# Substitutions in a minibinder against S-ribosylhomocysteine lyase

The target is S-ribosylhomocysteine lyase from Bacillota.

Target sequence: MEKIPSFCKDHDNLQTGLYLSTVQQGVSTFDLRMKTPNGGDYVPPKALHTIEHIIATLLRNGPHKENIIYFGPMGCRTGFYLLTVALSFKQVLGELRRAFSLGAQAEEIPGSSKKECGNYLEHDLDGARKECAAYAAILSEVKADD

Starting minibinder: SKREALLAVLYFLRRQFDENGGPDGAEKFARYEQAFADRGLDPDHPDRIEAMPQAQMFEIIRELMDQAAAELQ

This is the structural model for those sequences.
Amino acid sequence: MEKIPSFCKDHDNLQTGLYLSTVQQGVSTFDLRMKTPNGGDYVPPKALHTIEHIIATLLRNGPHKENIIYFGPMGCRTGFYLLTVALSFKQVLGELRRAFSLGAQAEEIPGSSKKECGNYLEHDLDGARKECAAYAAILSEVKADD
Amino acid sequence: SKREALLAVLYFLRRQFDENGGPDGAEKFARYEQAFADRGLDPDHPDRIEAMPQAQMFEIIRELMDQAAAELQ
């Protein structure tokens, strides 16, 4: 059986930041690393769920919406995956800076009703705003000249 | 091509279930593979994939990937 690469197997060596993990058939997979893996810190589940709704909505309504395939949480709760087509690292960094800055100031949770969300009772807006602000600060230090 | 993008998405999802789906991960992935096919996103029928507008394909991907992420929680 062929070995299947794992996105999370190199946890111990990743710092917070933004990483282009793979490009496969024109699909780019980005690691949005919000917490250091195995560092004893993680995004609390309710905040993670709220971040997902806020940021996904901002990306899907933003200037690159036609190139955003999927945005969703890592199982280890230290960040998110973003799948795109036809966007450079610089474009993604700029878009994520915009989205997480807006998420830090969010006043409502998009798609949080029972019809729109299977876990509609499991949100934490204040926690989401705090984590978005922390990640926006991390993104402000990421270099995009590569 | 859209078929190649679908294959990349399915490969990503397969890995999520392999790593986080527990002992039934492969069976869970197979259900999503079938759900994609039921919506016209079947790698064995590339004409159906290529006929689908990209925006429609992405909406189906998002819907099914959101369901999968909730199941993996």

All structures and effects on binding described here are computational predictions, not measurements.

## E19Q/A69E

With E19Q/A69E, predicted binding gets worse, so the starting design remains the parent, the best design so far. On binder helix 4, E69 rests against target P73 but brings a negative charge near target E52, a plausible source of repulsion. On helix 1, Q19 loses a faint contact with target F7, and either substitution could be responsible.

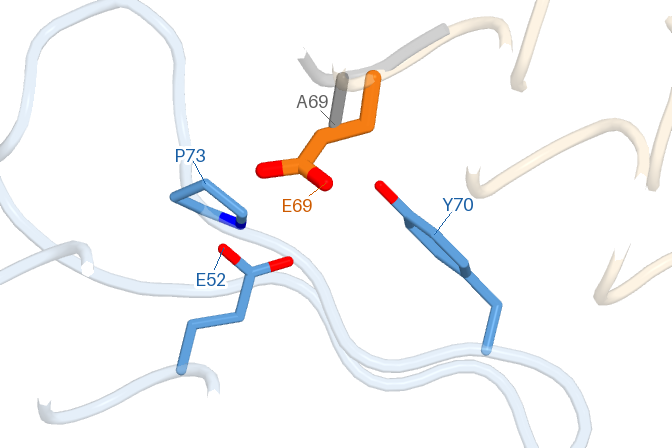
A69E beside target E52, Y70 and P73, with the old side chain in gray, the new one in orange and target residues in blue. Dashes in these pictures mark polar contacts in a single prediction; the discussion ignores those that don't recur across predictions.

## E4K

E4K is predicted to give a better binder and is carried forward. The lysine, on helix 1, lies against target Q25 just as the glutamate does, while binder F12 loses contact with target Y70. These contacts do not explain the gain.

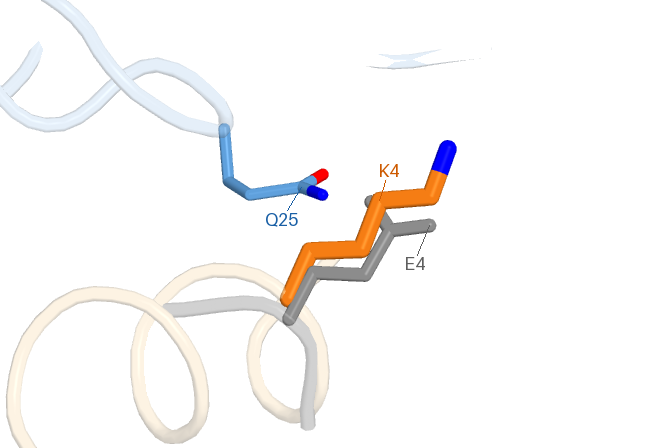
E4K beside target Q25.

## R62D

What R62D does is sharply reduce predicted binding, and the parent stands. Binder R62, on helix 4, lies along target R60 despite their like charges and hydrogen-bonds to the backbone of target I68 and I69. Aspartate forms a salt bridge with R60 but loses the backbone bonds, which suggests that they matter more than charge pairing.

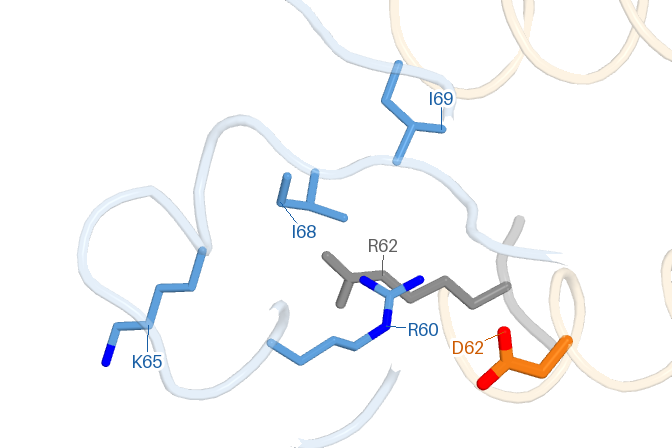
R62D with target R60, K65, I68 and I69.

## Y11E/D38E

The Y11E/D38E mutant is expected to gain affinity and becomes the parent. Binder Y11 rests against target Q24, which E11 only grazes, and position 38 on helix 2 makes no lasting target contact in either form. No new interaction accounts for the improvement, and neither substitution can be credited alone.

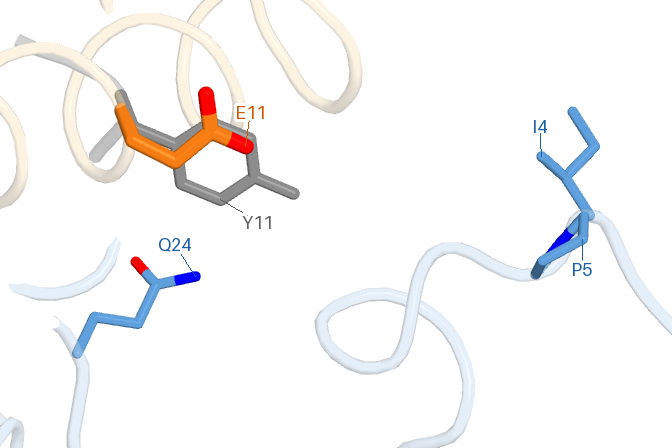
Y11E with target I4, P5 and Q24.

## R62P

Relative to the parent, computed affinity falls steeply after R62P, which is not kept. Proline cannot donate the hydrogen bonds that arginine makes to the target backbone, and it may also distort helix 4. It only brushes target R60, I68 and I69, and the binder shifts, separating its F12 from target T29 and its Q54 from target E66.

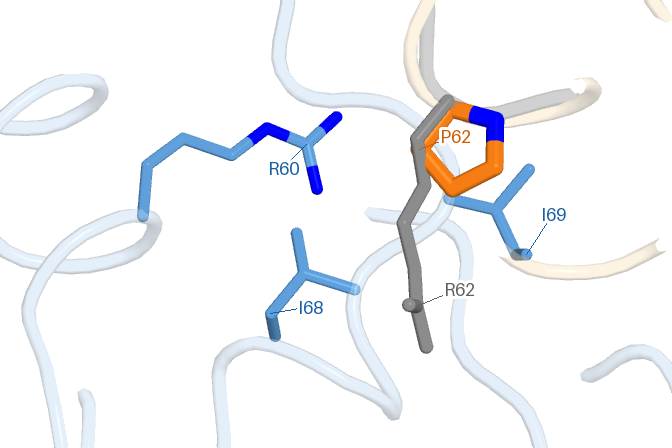
R62P with target R60, I68 and I69, the parent superimposed on the new pose.

## A8I/F12W

In the case of A8I/F12W, modelled binding gets far worse, and the pair is dropped. In the parent, binder A8 sits against target Q24 and V27, and binder F12 against the target strand residues T29, Y81 and L83. Enlarging both may overfill this face of helix 1, but the mutant cannot be placed reliably on the target, so its contacts are unknown.

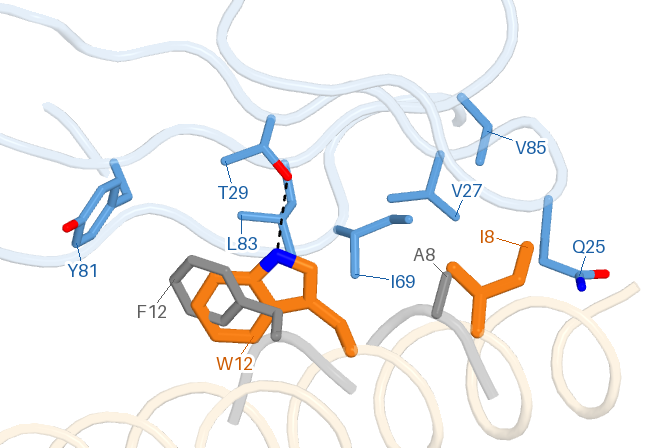
A8I/F12W with target residues including V27, T29, Y81 and L83.

## Q16F/I61L

Q16F/I61L is predicted to make a far poorer binder and is set aside. The parent's Q16 lightly contacts target Y81, and its I61 lies against target I69. An aromatic ring at 16 or altered branching at 61 might spoil the fit, but without a dependable model of the complex the cause stays open.

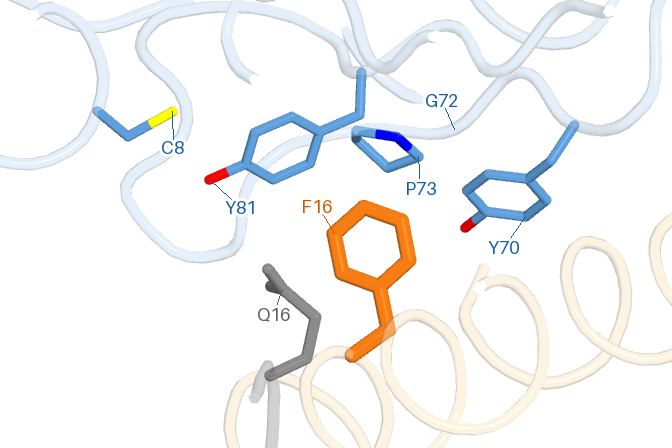
Q16F with target residues including Y70, P73 and Y81.

## Q16T/M65Y

The effect of Q16T/M65Y is a large drop in predicted binding, leaving the parent in place. Binder M65 lies against target Y70, where a rigid tyrosine may be harder to accommodate, while threonine at 16, near target Y81, is less suited to a helix than glutamine. The mutant's placement is again uncertain, so both explanations are conjecture.

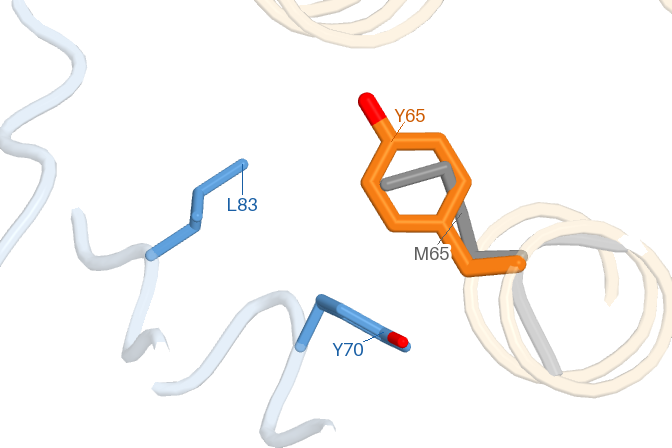
M65Y with target Y70 and L83, the mutant superimposed on the parent's pose.

## F58Y

The F58Y mutant is expected to keep roughly the parent's affinity and is not adopted. Binder F58 contacts target I68 and I69, whereas the tyrosine meets I69 and V85 in a shifted pose. Helix 4 loses hydrogen bonds to the backbone of target E66 and I68, along with the salt bridge from binder E59 to target R60. New contacts from binder S1, V9 and F12 may compensate.

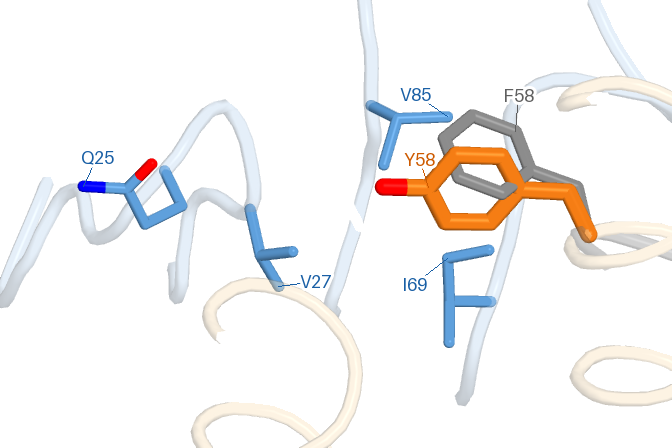
F58Y with target Q25, V27, I69 and V85, the parent superimposed on the new pose.

## E11L/F58L

Predicted affinity decreases greatly following E11L/F58L, and the parent is retained. Binder L11 reaches target M1 and I4, while L58 leaves target I68 and I69 for V85. As the binder moves, its A8 and F12 part from target V27 and T29, respectively. Since tyrosine is tolerated, position 58 may need an aromatic ring, although E11L could also contribute to the loss.

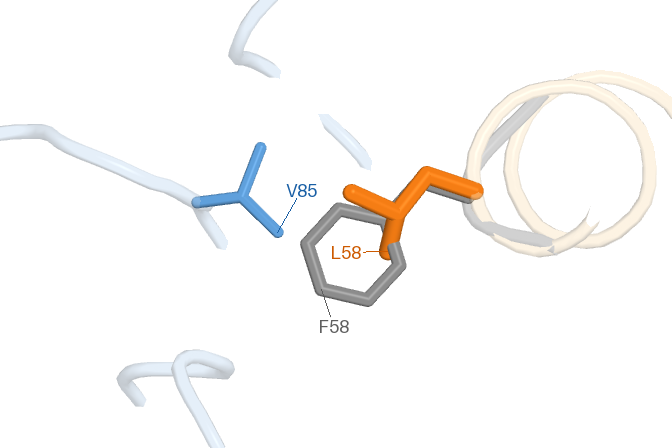
F58L beside target V85, the parent superimposed on the new pose.

## R15H/Q54M

When it comes to R15H/Q54M, computed binding gets much worse, and neither substitution is kept. Binder R15 skims target T22 and Q24, and binder Q54 hydrogen-bonds to the backbone of target E66. Neither replacement holds a stable contact, and the pose changes, drawing binder F58 away from target I68 and I69. F58Y loses the E66 bond without evident cost, so that loss may not be the whole explanation.

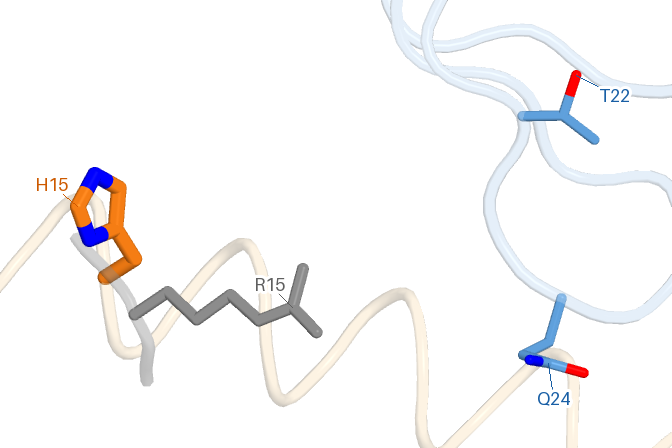
R15H with target T22 and Q24.

## R62Q

R62Q is predicted to be roughly neutral, and the parent keeps its arginine. Glutamine hydrogen-bonds to target R60 and the backbone of target F71, and rests against target Y70, although binder E59 loses its salt bridge. A fairly long polar side chain can apparently stand in for arginine if it still bonds to the target backbone.

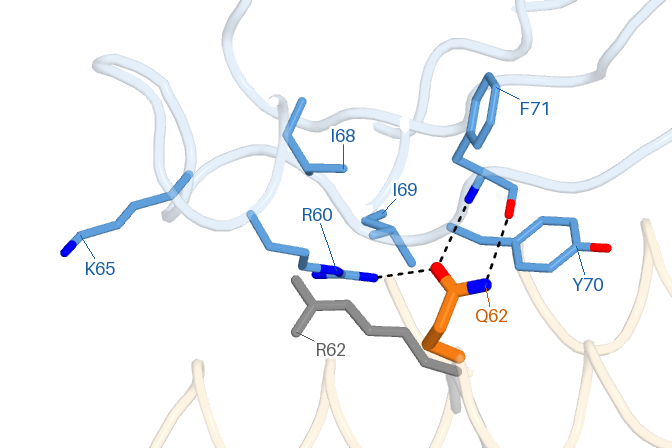
R62Q with target residues including R60, I69, Y70 and F71.

## A5I/M65L

What A5I/M65L does is strengthen predicted binding, and both substitutions pass into the parent. Binder A5 scarcely reaches target V27, whereas I5 fits against both V27 and V85. On helix 4, L65 preserves methionine's contact with target Y70. Better coverage of the hydrophobic valines is a plausible reason for the gain, though neither substitution is tested alone.

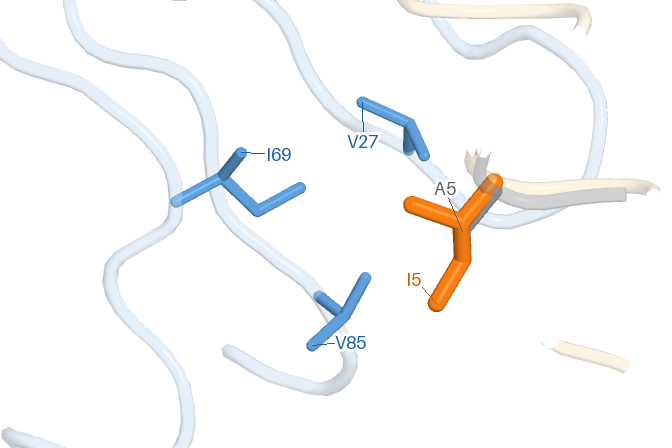
A5I with target V27, I69 and V85.

## I61R

The I61R mutant is expected to lose much of its affinity and is discarded. The new arginine keeps isoleucine's contact with target I69 and adds a hydrogen bond to its backbone. However, the binder moves, and its R62 loses its hold on target R60 and the backbone of I68 and I69. The added bond seems to come at the expense of these neighbouring interactions.

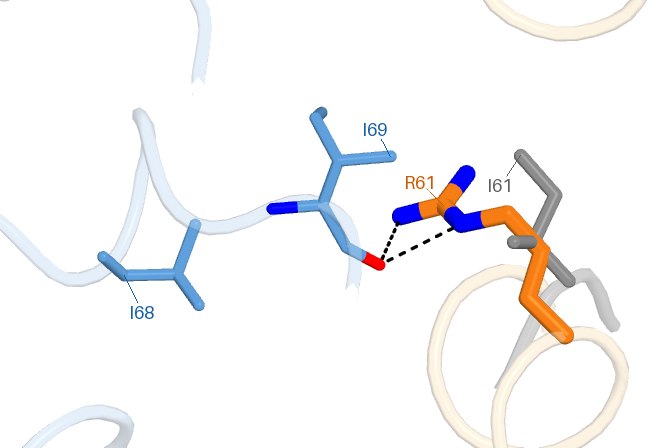
I61R with target I68 and I69.

## F12H/R62I

Modelled affinity drops far below the parent's after F12H/R62I, so the pair is not retained. Binder H12 stays against target Y81 and L83 but loses T29. Binder I62 still contacts target R60, yet its side chain cannot hydrogen-bond to the backbone, and binder E59 loses its salt bridge. This fits the other results at position 62, although the more polar ring at 12 may share responsibility.

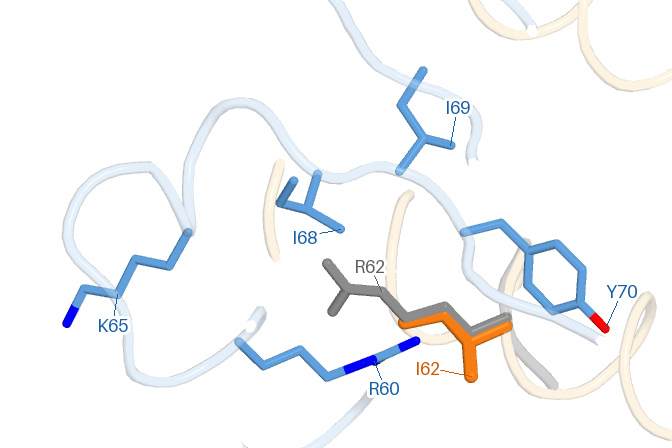
R62I with target residues including R60, I68 and I69.

## K4R/E19N

With K4R/E19N, predicted binding stays about where it is, and the parent is unchanged. Arginine preserves lysine's positive charge and its contact with target Q25, while binder position 19 has no persistent target contact before or after.

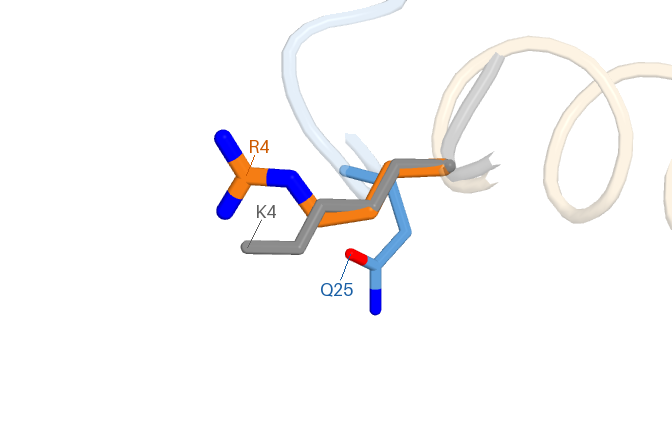
K4R beside target Q25.

## A8H

A8H is computed to be an essentially neutral change and is not carried forward. Binder A8 sits against target Q24, Q25 and V27. Histidine contacts target T22, V27 and S28 and hydrogen-bonds to Q24, T29 and the V27 backbone. The cost of removing water from these polar groups may offset the added bonds.

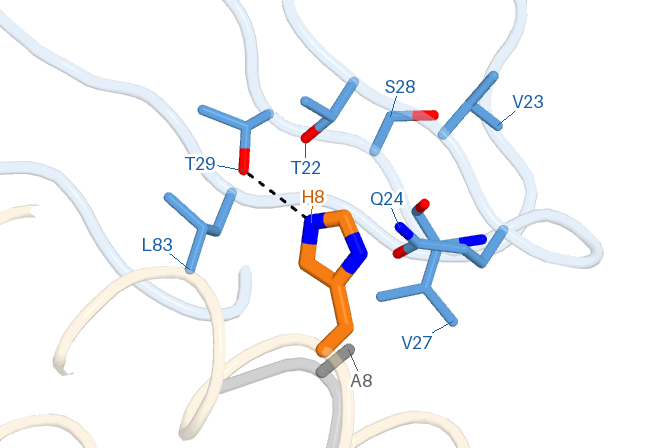
A8H with target residues including T22, Q24, V27, S28 and T29.

## E4K/A5I/Y11E/D38E/M65L

The best design of the series carries E4K/A5I/Y11E/D38E/M65L. It is predicted to bind far better than the starting design, and its interface is modelled with confidence.

Final sequence: SKRKILLAVLEFLRRQFDENGGPDGAEKFARYEQAFAERGLDPDHPDRIEAMPQAQMFEIIRELLDQAAAELQ

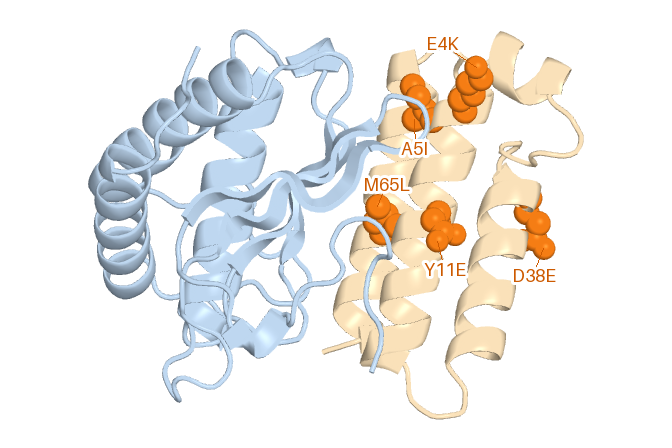
The final complex, with the target in pale blue, the binder in pale orange and side chains that differ from the start as orange spheres.

## What the target asks of a binder

The predictions favor an interface carried by binder helices 1 and 4. On helix 1, they prefer lysine or arginine to glutamate at position 4, beside target Q25, and retain phenylalanine at 12 against target T29, Y81 and L83. Position 8 accepts alanine or histidine. Isoleucine at 5, against target V27 and V85, and glutamate at 11 each belong to a favorable pair of substitutions.

On helix 4, they favor an aromatic ring at 58 and isoleucine at 61 against target I69, with leucine or methionine at 65 against target Y70. The clearest preference is at 62, where arginine or glutamine hydrogen-bonds to the target backbone. Binder Q54 and E59 add polar contacts that appear replaceable.

The predictions argue against aspartate or proline at 62 and arginine at 61. With less certainty, because these occur only in pairs, they disfavor isoleucine at 62, leucine at 58, tyrosine at 65, replacing binder F12 or Q16, and adding an acidic residue near target E52. A new salt bridge or hydrogen bond is a poor trade in these models when it costs position 62 its hold on the target backbone.